# Mutations in a nanobody designed against ribosomal protein uL23

The target was large ribosomal subunit protein uL23 from Aquifex pyrophilus.

Target sequence: MSQRKPWEILIRPIITEKSNRLMEDYNKYTFEVALDASKPEIKEAVEKLFNVKVKKVNTMIVKPKKKRVWERFRQYGTTKKWKKAIVTLEKGINRHPWVCSEVRCRDGC

Starting nanobody, numbered sequentially along the chain: EVQLVESGGGLVQPGRSLTLSCAASGSTGRNYTDGWYRQAPGKQRELVAAIFRDMPIYADSVKGRFTISRDNAKNSIYLQMNSLRPEDTALYYCARPDYDADDAVYWGQGTQVTVSS

Folding the sequences together gives this model.
Amino acid sequence: MSQRKPWEILIRPIITEKSNRLMEDYNKYTFEVALDASKPEIKEAVEKLFNVKVKKVNTMIVKPKKKRVWERFRQYGTTKKWKKAIVTLEKGINRHPWVCSEVRCRDGC
Amino acid sequence: EVQLVESGGGLVQPGRSLTLSCAASGSTGRNYTDGWYRQAPGKQRELVAAIFRDMPIYADSVKGRFTISRDNAKNSIYLQMNSLRPEDTALYYCARPDYDADDAVYWGQGTQVTVSS
Repeated sequence: MSQRKPWEILIRPIITEKSNRLMEDYNKYTFEVALDASKPEIKEAVEKLFNVKVKKVNTMIVKPKKKRVWERFRQYGTTKKWKKAIVTLEKGINRHPWVCSEVRCRDGC
Repeated sequence: EVQLVESGGGLVQPGRSLTLSCAASGSTGRNYTDGWYRQAPGKQRELVAAIFRDMPIYADSVKGRFTISRDNAKNSIYLQMNSLRPEDTALYYCARPDYDADDAVYWGQGTQVTVSS
């Protein structure tokens, strides 16, 4: 059951050349999500926040790998593991609770 | 209560760029999504782009051409539209569903974008 608000699940976007190509070519959006977030929680958060339909969620844990590089002062500090989610949106289908008939509107309806 | 005012629309030639702006006033809530929508005559209003915090999404038809952004200090939302096409002609609206305000959705009055030679 969704016990958490969507803004507690989605943390930040992952913006790289690879993630931009996934978005452009495959309608896949890449996020950092709460480490303990489940795939259903991530799906619900994205659908609610953006009013879209999610086809698929893939997750992976990104492990800290930079300890060896940091021995040489190039990046001082520690990294922590984090969860990456790749969210595939359904194409061309928007369930808009935001149209006037479903949500209170102010001007523009 | 939030008021949204769009600006930046106009008549432009295909291939050119425009930047739309949406000034928000009234709300300082933390949990809301900002979005740009458009409606061409005789068509349904469609999502163009939405942004929650710094996480954007885009309609397929505008990916790679349009960029949504938000400036929290100015409480303003922007849509950079590049490589404009005649099919981008529409009335463009900004909208803010506010999840802290009983899921109320606030809409601007719209700004017209016309792309023609």

Every binding outcome below was computed from predicted structures, and nothing was measured.

## M55L

The M55L mutant was predicted to bind more weakly than its parent, the starting design, though with some doubt. In CDR2, Met55 had lain against the target's Leu10, Ile11, Arg12, Pro13 and Phe31. Leucine kept Pro13 and Phe31 and picked up target Tyr29, but lost Leu10 through Arg12 as the binder shifted. A shorter, branched side chain may have followed that stretch less well than flexible methionine. Met55 stayed.

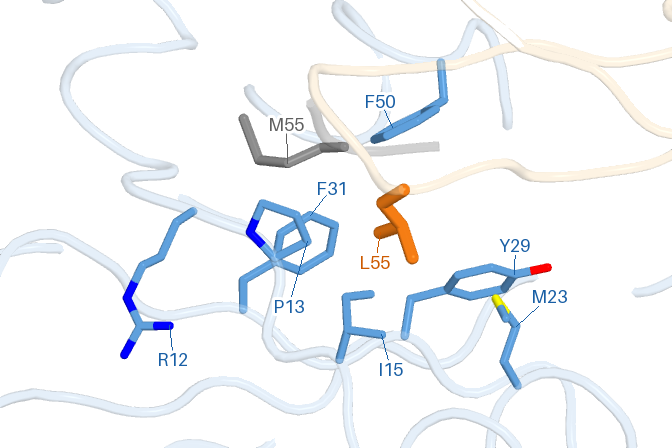
M55L is shown with the old side chain in gray, the new one in orange and target residues, including Arg12, Pro13, Tyr29 and Phe31, in blue. In every panel, a dashed line is a polar contact in that particular model; the text counts only contacts that most of the models share.

## Y99F

Compared with the parent, Y99F was predicted to enhance affinity. Tyr99 in CDR3 had rested on the target's Trp7 and Leu49 and hydrogen-bonded to the backbone of Lys48 and Leu49. Phenylalanine gave up those bonds and packed against Trp7, Lys48 and Leu49, while binder Trp107 lost its hydrogen bond to the backbone of target Trp98. The hydroxyl's bonds may not have repaid the cost of removing it from water. This mutant became the parent.

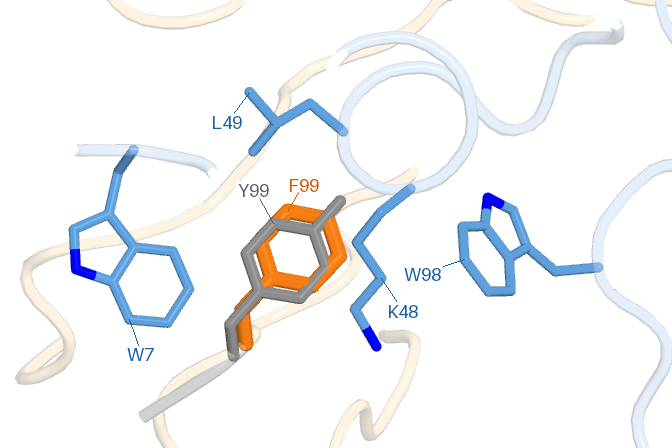
Y99F is shown with target Trp7, Lys48, Leu49 and Trp98.

## G29S

G29S was evaluated for its effect on binding, and the prediction was neutral. Neither glycine nor serine at this CDR1 position made a lasting contact with the target, which probably explained the tolerance. The pose moved and binder Asp60 gained a salt bridge to target Lys91, without evident benefit. The parent was kept.

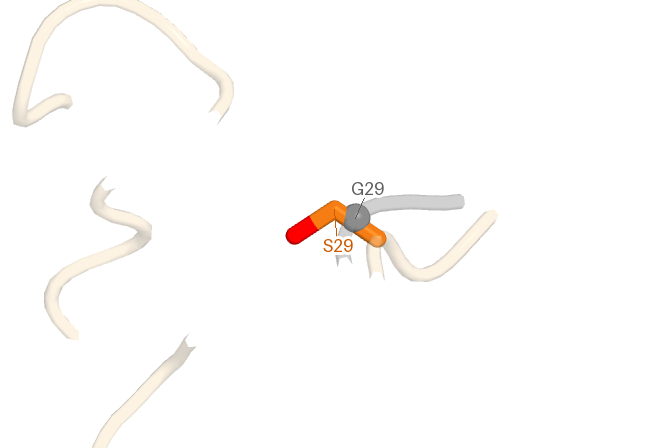
G29S is shown with no target residue near enough to draw.

## A50F, I57V, Y58W and V105L

Modeling suggested that, with A50F, I57V, Y58W and V105L together, the binder lost much of its affinity. In the parent's CDR2, Ala50 had grazed target Phe50, Ile57 had packed against target Tyr29 and Phe50, and the backbone of Tyr58 had hydrogen-bonded to that same tyrosine. Val105 in CDR3 had leaned on target Trp98. The mutant could not be placed reliably on the target, so its contacts were unknown, and no single mutation could be blamed. All four were dropped.

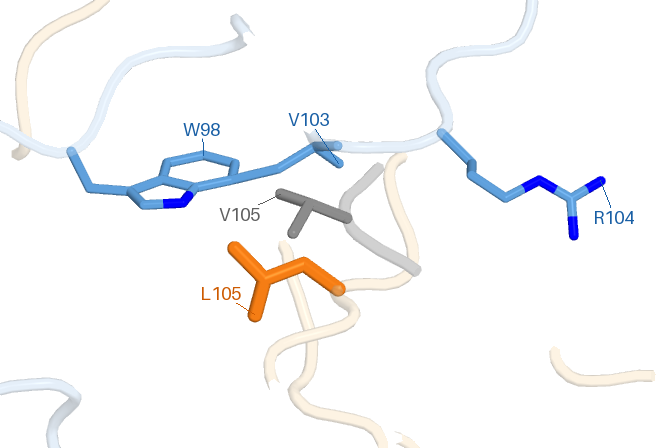
V105L is shown with target Trp98, Val103 and Arg104.

## V105A

For V105A, the predicted change in binding was a large decrease. Alanine lacks the methyl branches that Val105 had presented to target Trp98, and no trustworthy pose emerged. Nonpolar bulk beside that indole ring seemed to matter, and valine stayed.

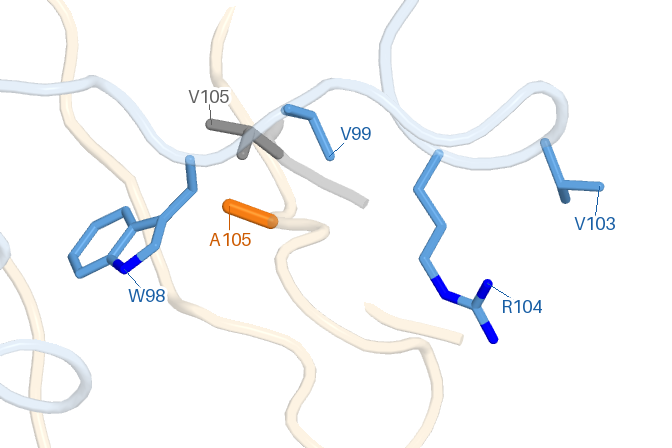
V105A is shown with target Trp98, Val99, Val103 and Arg104.

## F99L

The F99L mutant's computed binding was weaker than the parent's. Whereas Phe99 had spanned the target's Trp7, Lys48 and Leu49, leucine reached only Leu49. The salt bridge from binder Asp103 to target Lys48 also disappeared. Hydrophobicity alone apparently could not replace a broad, flat ring, so Phe99 remained.

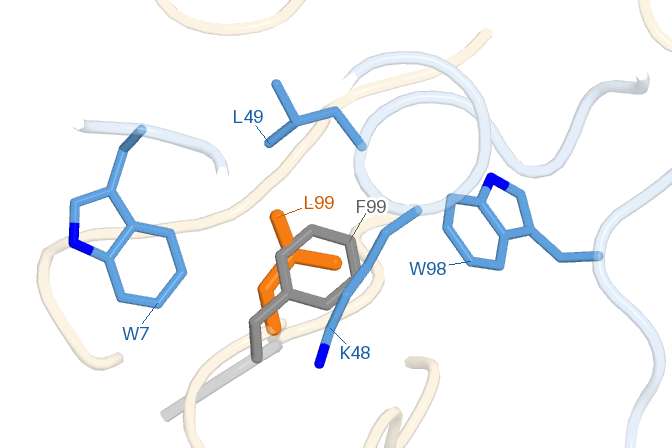
F99L is shown with target Trp7, Lys48, Leu49 and Trp98.

## D102G

Relative to the parent, D102G was predicted to preserve affinity. This CDR3 position had no persistent target contact as either aspartate or glycine, so the charge seemed dispensable. New contacts elsewhere, including binder Arg53 against target Trp7, brought no net gain, and the mutation was not carried forward.

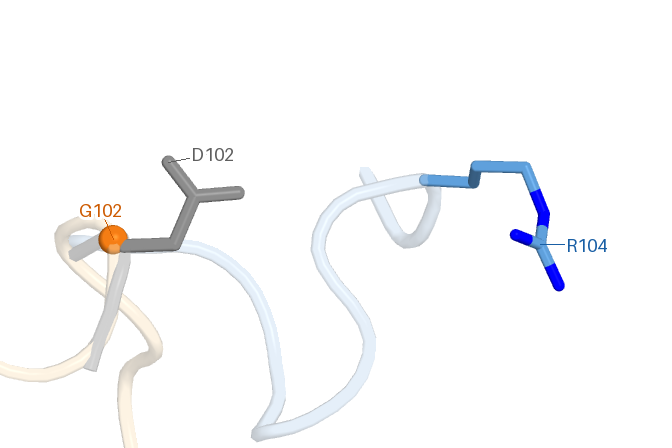
D102G is shown with target Arg104.

## D100Y

When D100Y was evaluated, the prediction for binding was strongly unfavorable. Asp100 in CDR3 had only brushed target Trp7, whereas tyrosine packed against it. However, the binder shifted, separating its Asp54 from target Pro13 and its Met55 from target Ile11, and breaking the salt bridge from its Asp103 to target Lys48. Making room for the ring may have cost more than the new contact offered. The mutant was discarded.

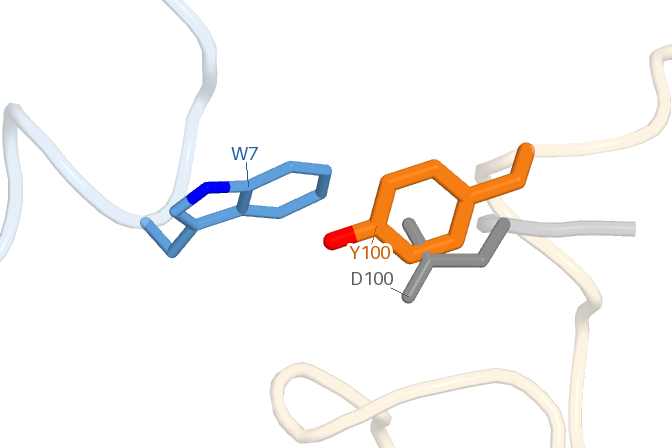
D100Y is shown with target Trp7.

## A50V

Modeling suggested that A50V cost the binder a great deal of affinity. Ala50 had scarcely met target Phe50, while valine pressed against both Phe50 and Trp98 of the target. The binder's N-terminus gained contacts with target Arg104, but its Asp54 lost target Pro13 and its Met55 lost target Leu10 and Ile11. The extra bulk may have acted as a wedge that unseated CDR2. Alanine was retained.

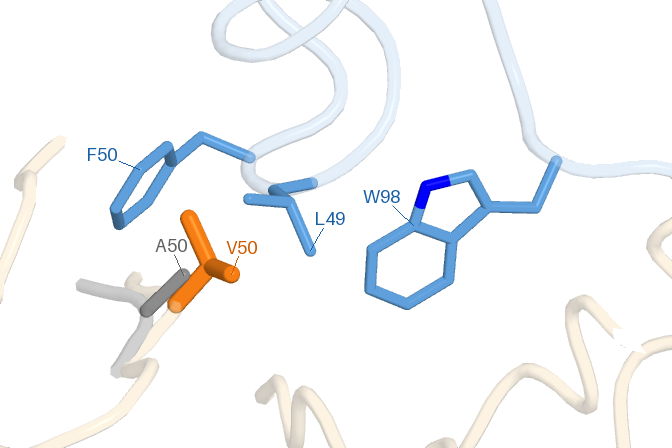
A50V is shown with target Leu49, Phe50 and Trp98.

## F99Q

The computed change in binding for F99Q was a steep decrease. A flexible, polar amide replaced the ring that had covered target Trp7, Lys48 and Leu49, and the complex could not be modeled with confidence. As with leucine, the result suggested a need for an aromatic side chain. The parent stood.

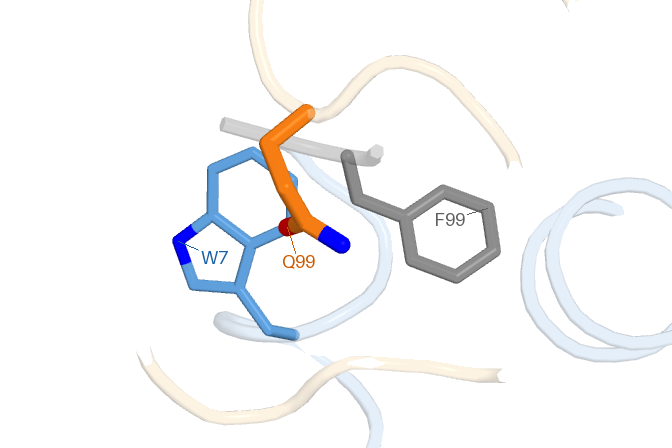
F99Q is shown with target Trp7, with the old binder laid onto the new pose.

## F52M

The F52M mutant was predicted to bind far more weakly than the parent. Phe52 in CDR2 had sat against a hydrophobic cluster formed by the target's Trp7, Leu49 and Phe50. Methionine yielded no dependable pose, perhaps because a flexible chain could not fill that site as a rigid ring had. Phe52 was kept.

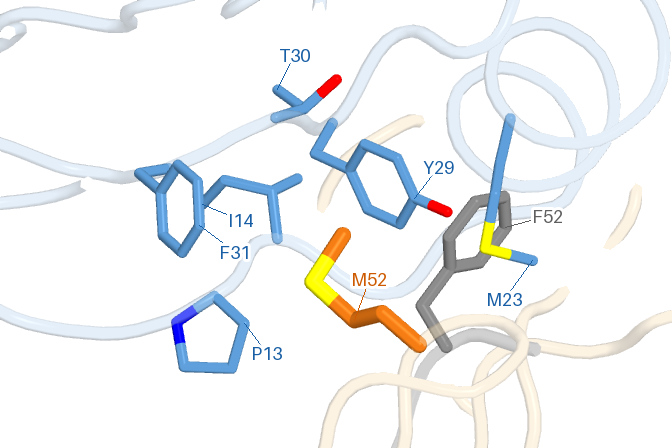
F52M is shown with target residues including Pro13, Met23, Tyr29 and Phe31, with the old binder laid onto the new pose.

## P97L

Compared with the parent, P97L was predicted to raise affinity. Both proline and leucine at this CDR3 position packed against target Trp98. Binder Ala95 now joined in on that ring as binder Trp107 left it, and the binder's Tyr58 and Lys63 gained contacts with target Met23 and Glu24, respectively. Leucine may have covered the indole better, or losing proline may have let the loop settle. This mutant became the parent.

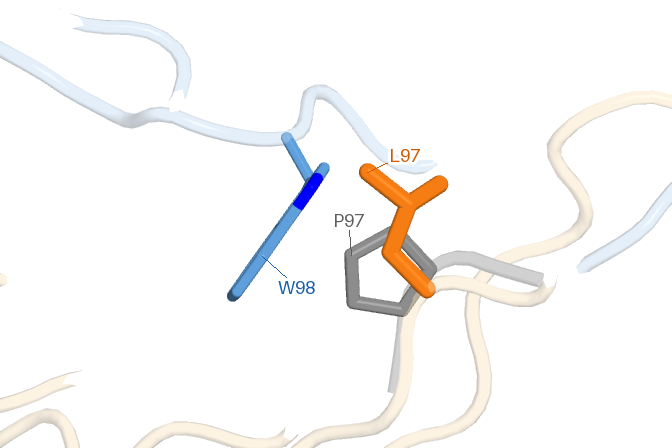
P97L is shown with target Trp98.

## F99Y

The reversion F99Y was evaluated in the new parent, and its predicted effect on binding was unfavorable. Tyrosine kept the packing against target Trp7, Lys48 and Leu49 and restored the hydrogen bonds to the backbone of the latter two. Elsewhere, binder Tyr37 parted from target Pro97, and binder Tyr58 from target Met23. The hydroxyl again seemed to cost more than it returned, and Phe99 stayed.

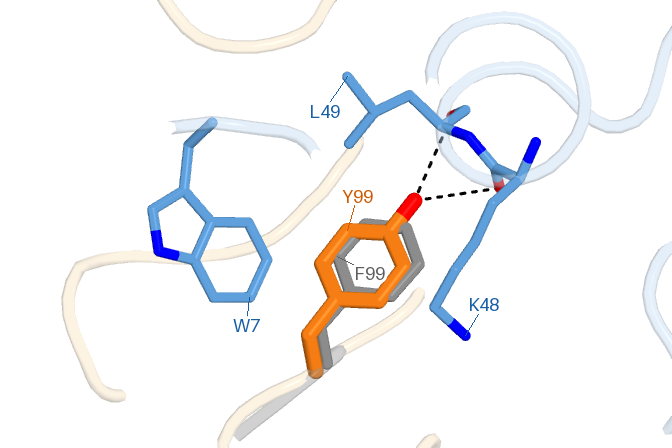
F99Y is shown with target Trp7, Lys48 and Leu49.

## M55V

Modeling suggested that, upon M55V, affinity fell sharply. Valine touched the target's Pro13, Phe31 and Phe50 in a shifted pose, but lost Leu10, Ile11 and Arg12, just as leucine had. Both results pointed to the value of a long, unbranched side chain, and methionine was retained.

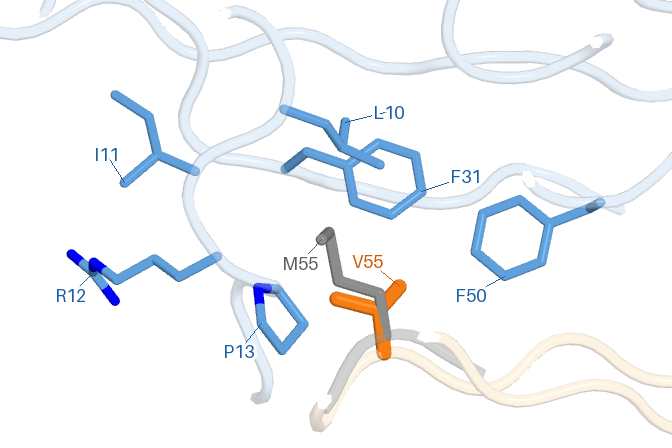
M55V is shown with target Leu10, Ile11, Arg12, Pro13, Phe31 and Phe50.

## R30S, P56T, A101E and A104K

For R30S, P56T, A101E and A104K together, the predicted change in binding was a slight increase. Positions 30 in CDR1 and 101 in CDR3 had no stable target contact before or after. Position 56 in CDR2 still only skimmed target Tyr29, and Lys104 in CDR3 lost alanine's faint contact with target Arg104. The binder's Met55, Tyr58 and Lys63 also lost packing against target Ile11, Met23 and Glu24, respectively. The contacts did not explain the gain, and no one mutation could be credited. All four were carried forward.

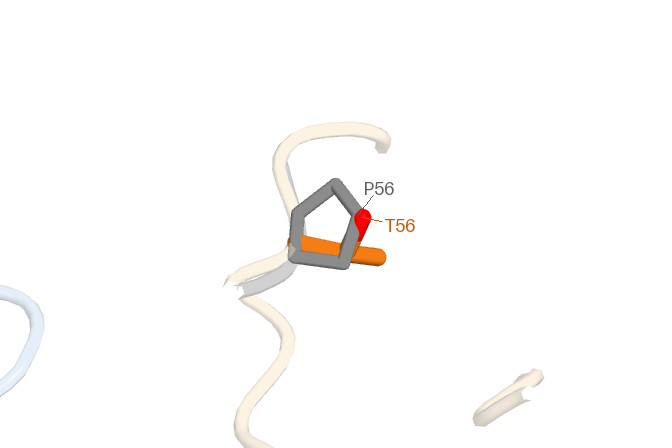
P56T is shown with no target residue near enough to draw.

## The final design and what the predictions favored

The best design carried R30S, P56T, P97L, Y99F, A101E and A104K. It had a confidently modeled interface and was predicted to bind far better than the starting nanobody.

Final sequence: EVQLVESGGGLVQPGRSLTLSCAASGSTGSNYTDGWYRQAPGKQRELVAAIFRDMTIYADSVKGRFTISRDNAKNSIYLQMNSLRPEDTALYYCARLDFDEDDKVYWGQGTQVTVSS

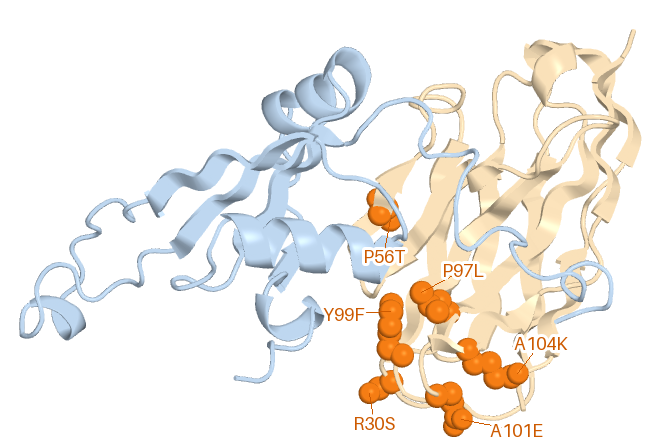
The final complex is shown with the target in pale blue, the binder in pale orange and the side chains that differ from the start as orange spheres.

The predictions favored well-fitted nonpolar side chains on three target patches. Around the target's Trp7 and Leu49, they preferred phenylalanine at binder positions 52 and 99. Along the target's Leu10 to Pro13 and Phe31, they preferred the reach of binder Met55, with binder Ile57 lying nearby on target Tyr29 and Phe50. At target Trp98, they favored leucine over proline at binder position 97 and, when tested before that change, valine over alanine at 105. The binder's Tyr37, Ala95 and Trp107 also met that ring in the final model.

The changes to avoid, by these predictions, were removing the ring at binder position 52 or 99, adding a hydroxyl at 99, putting a shorter, branched residue at 55, and adding bulk at 50 or 100. Binder positions without lasting contacts, such as 29 and 102, tolerated change. An added hydrogen bond or packing contact was no guarantee of better predicted binding, particularly when CDR2 lost some of its hold on the target.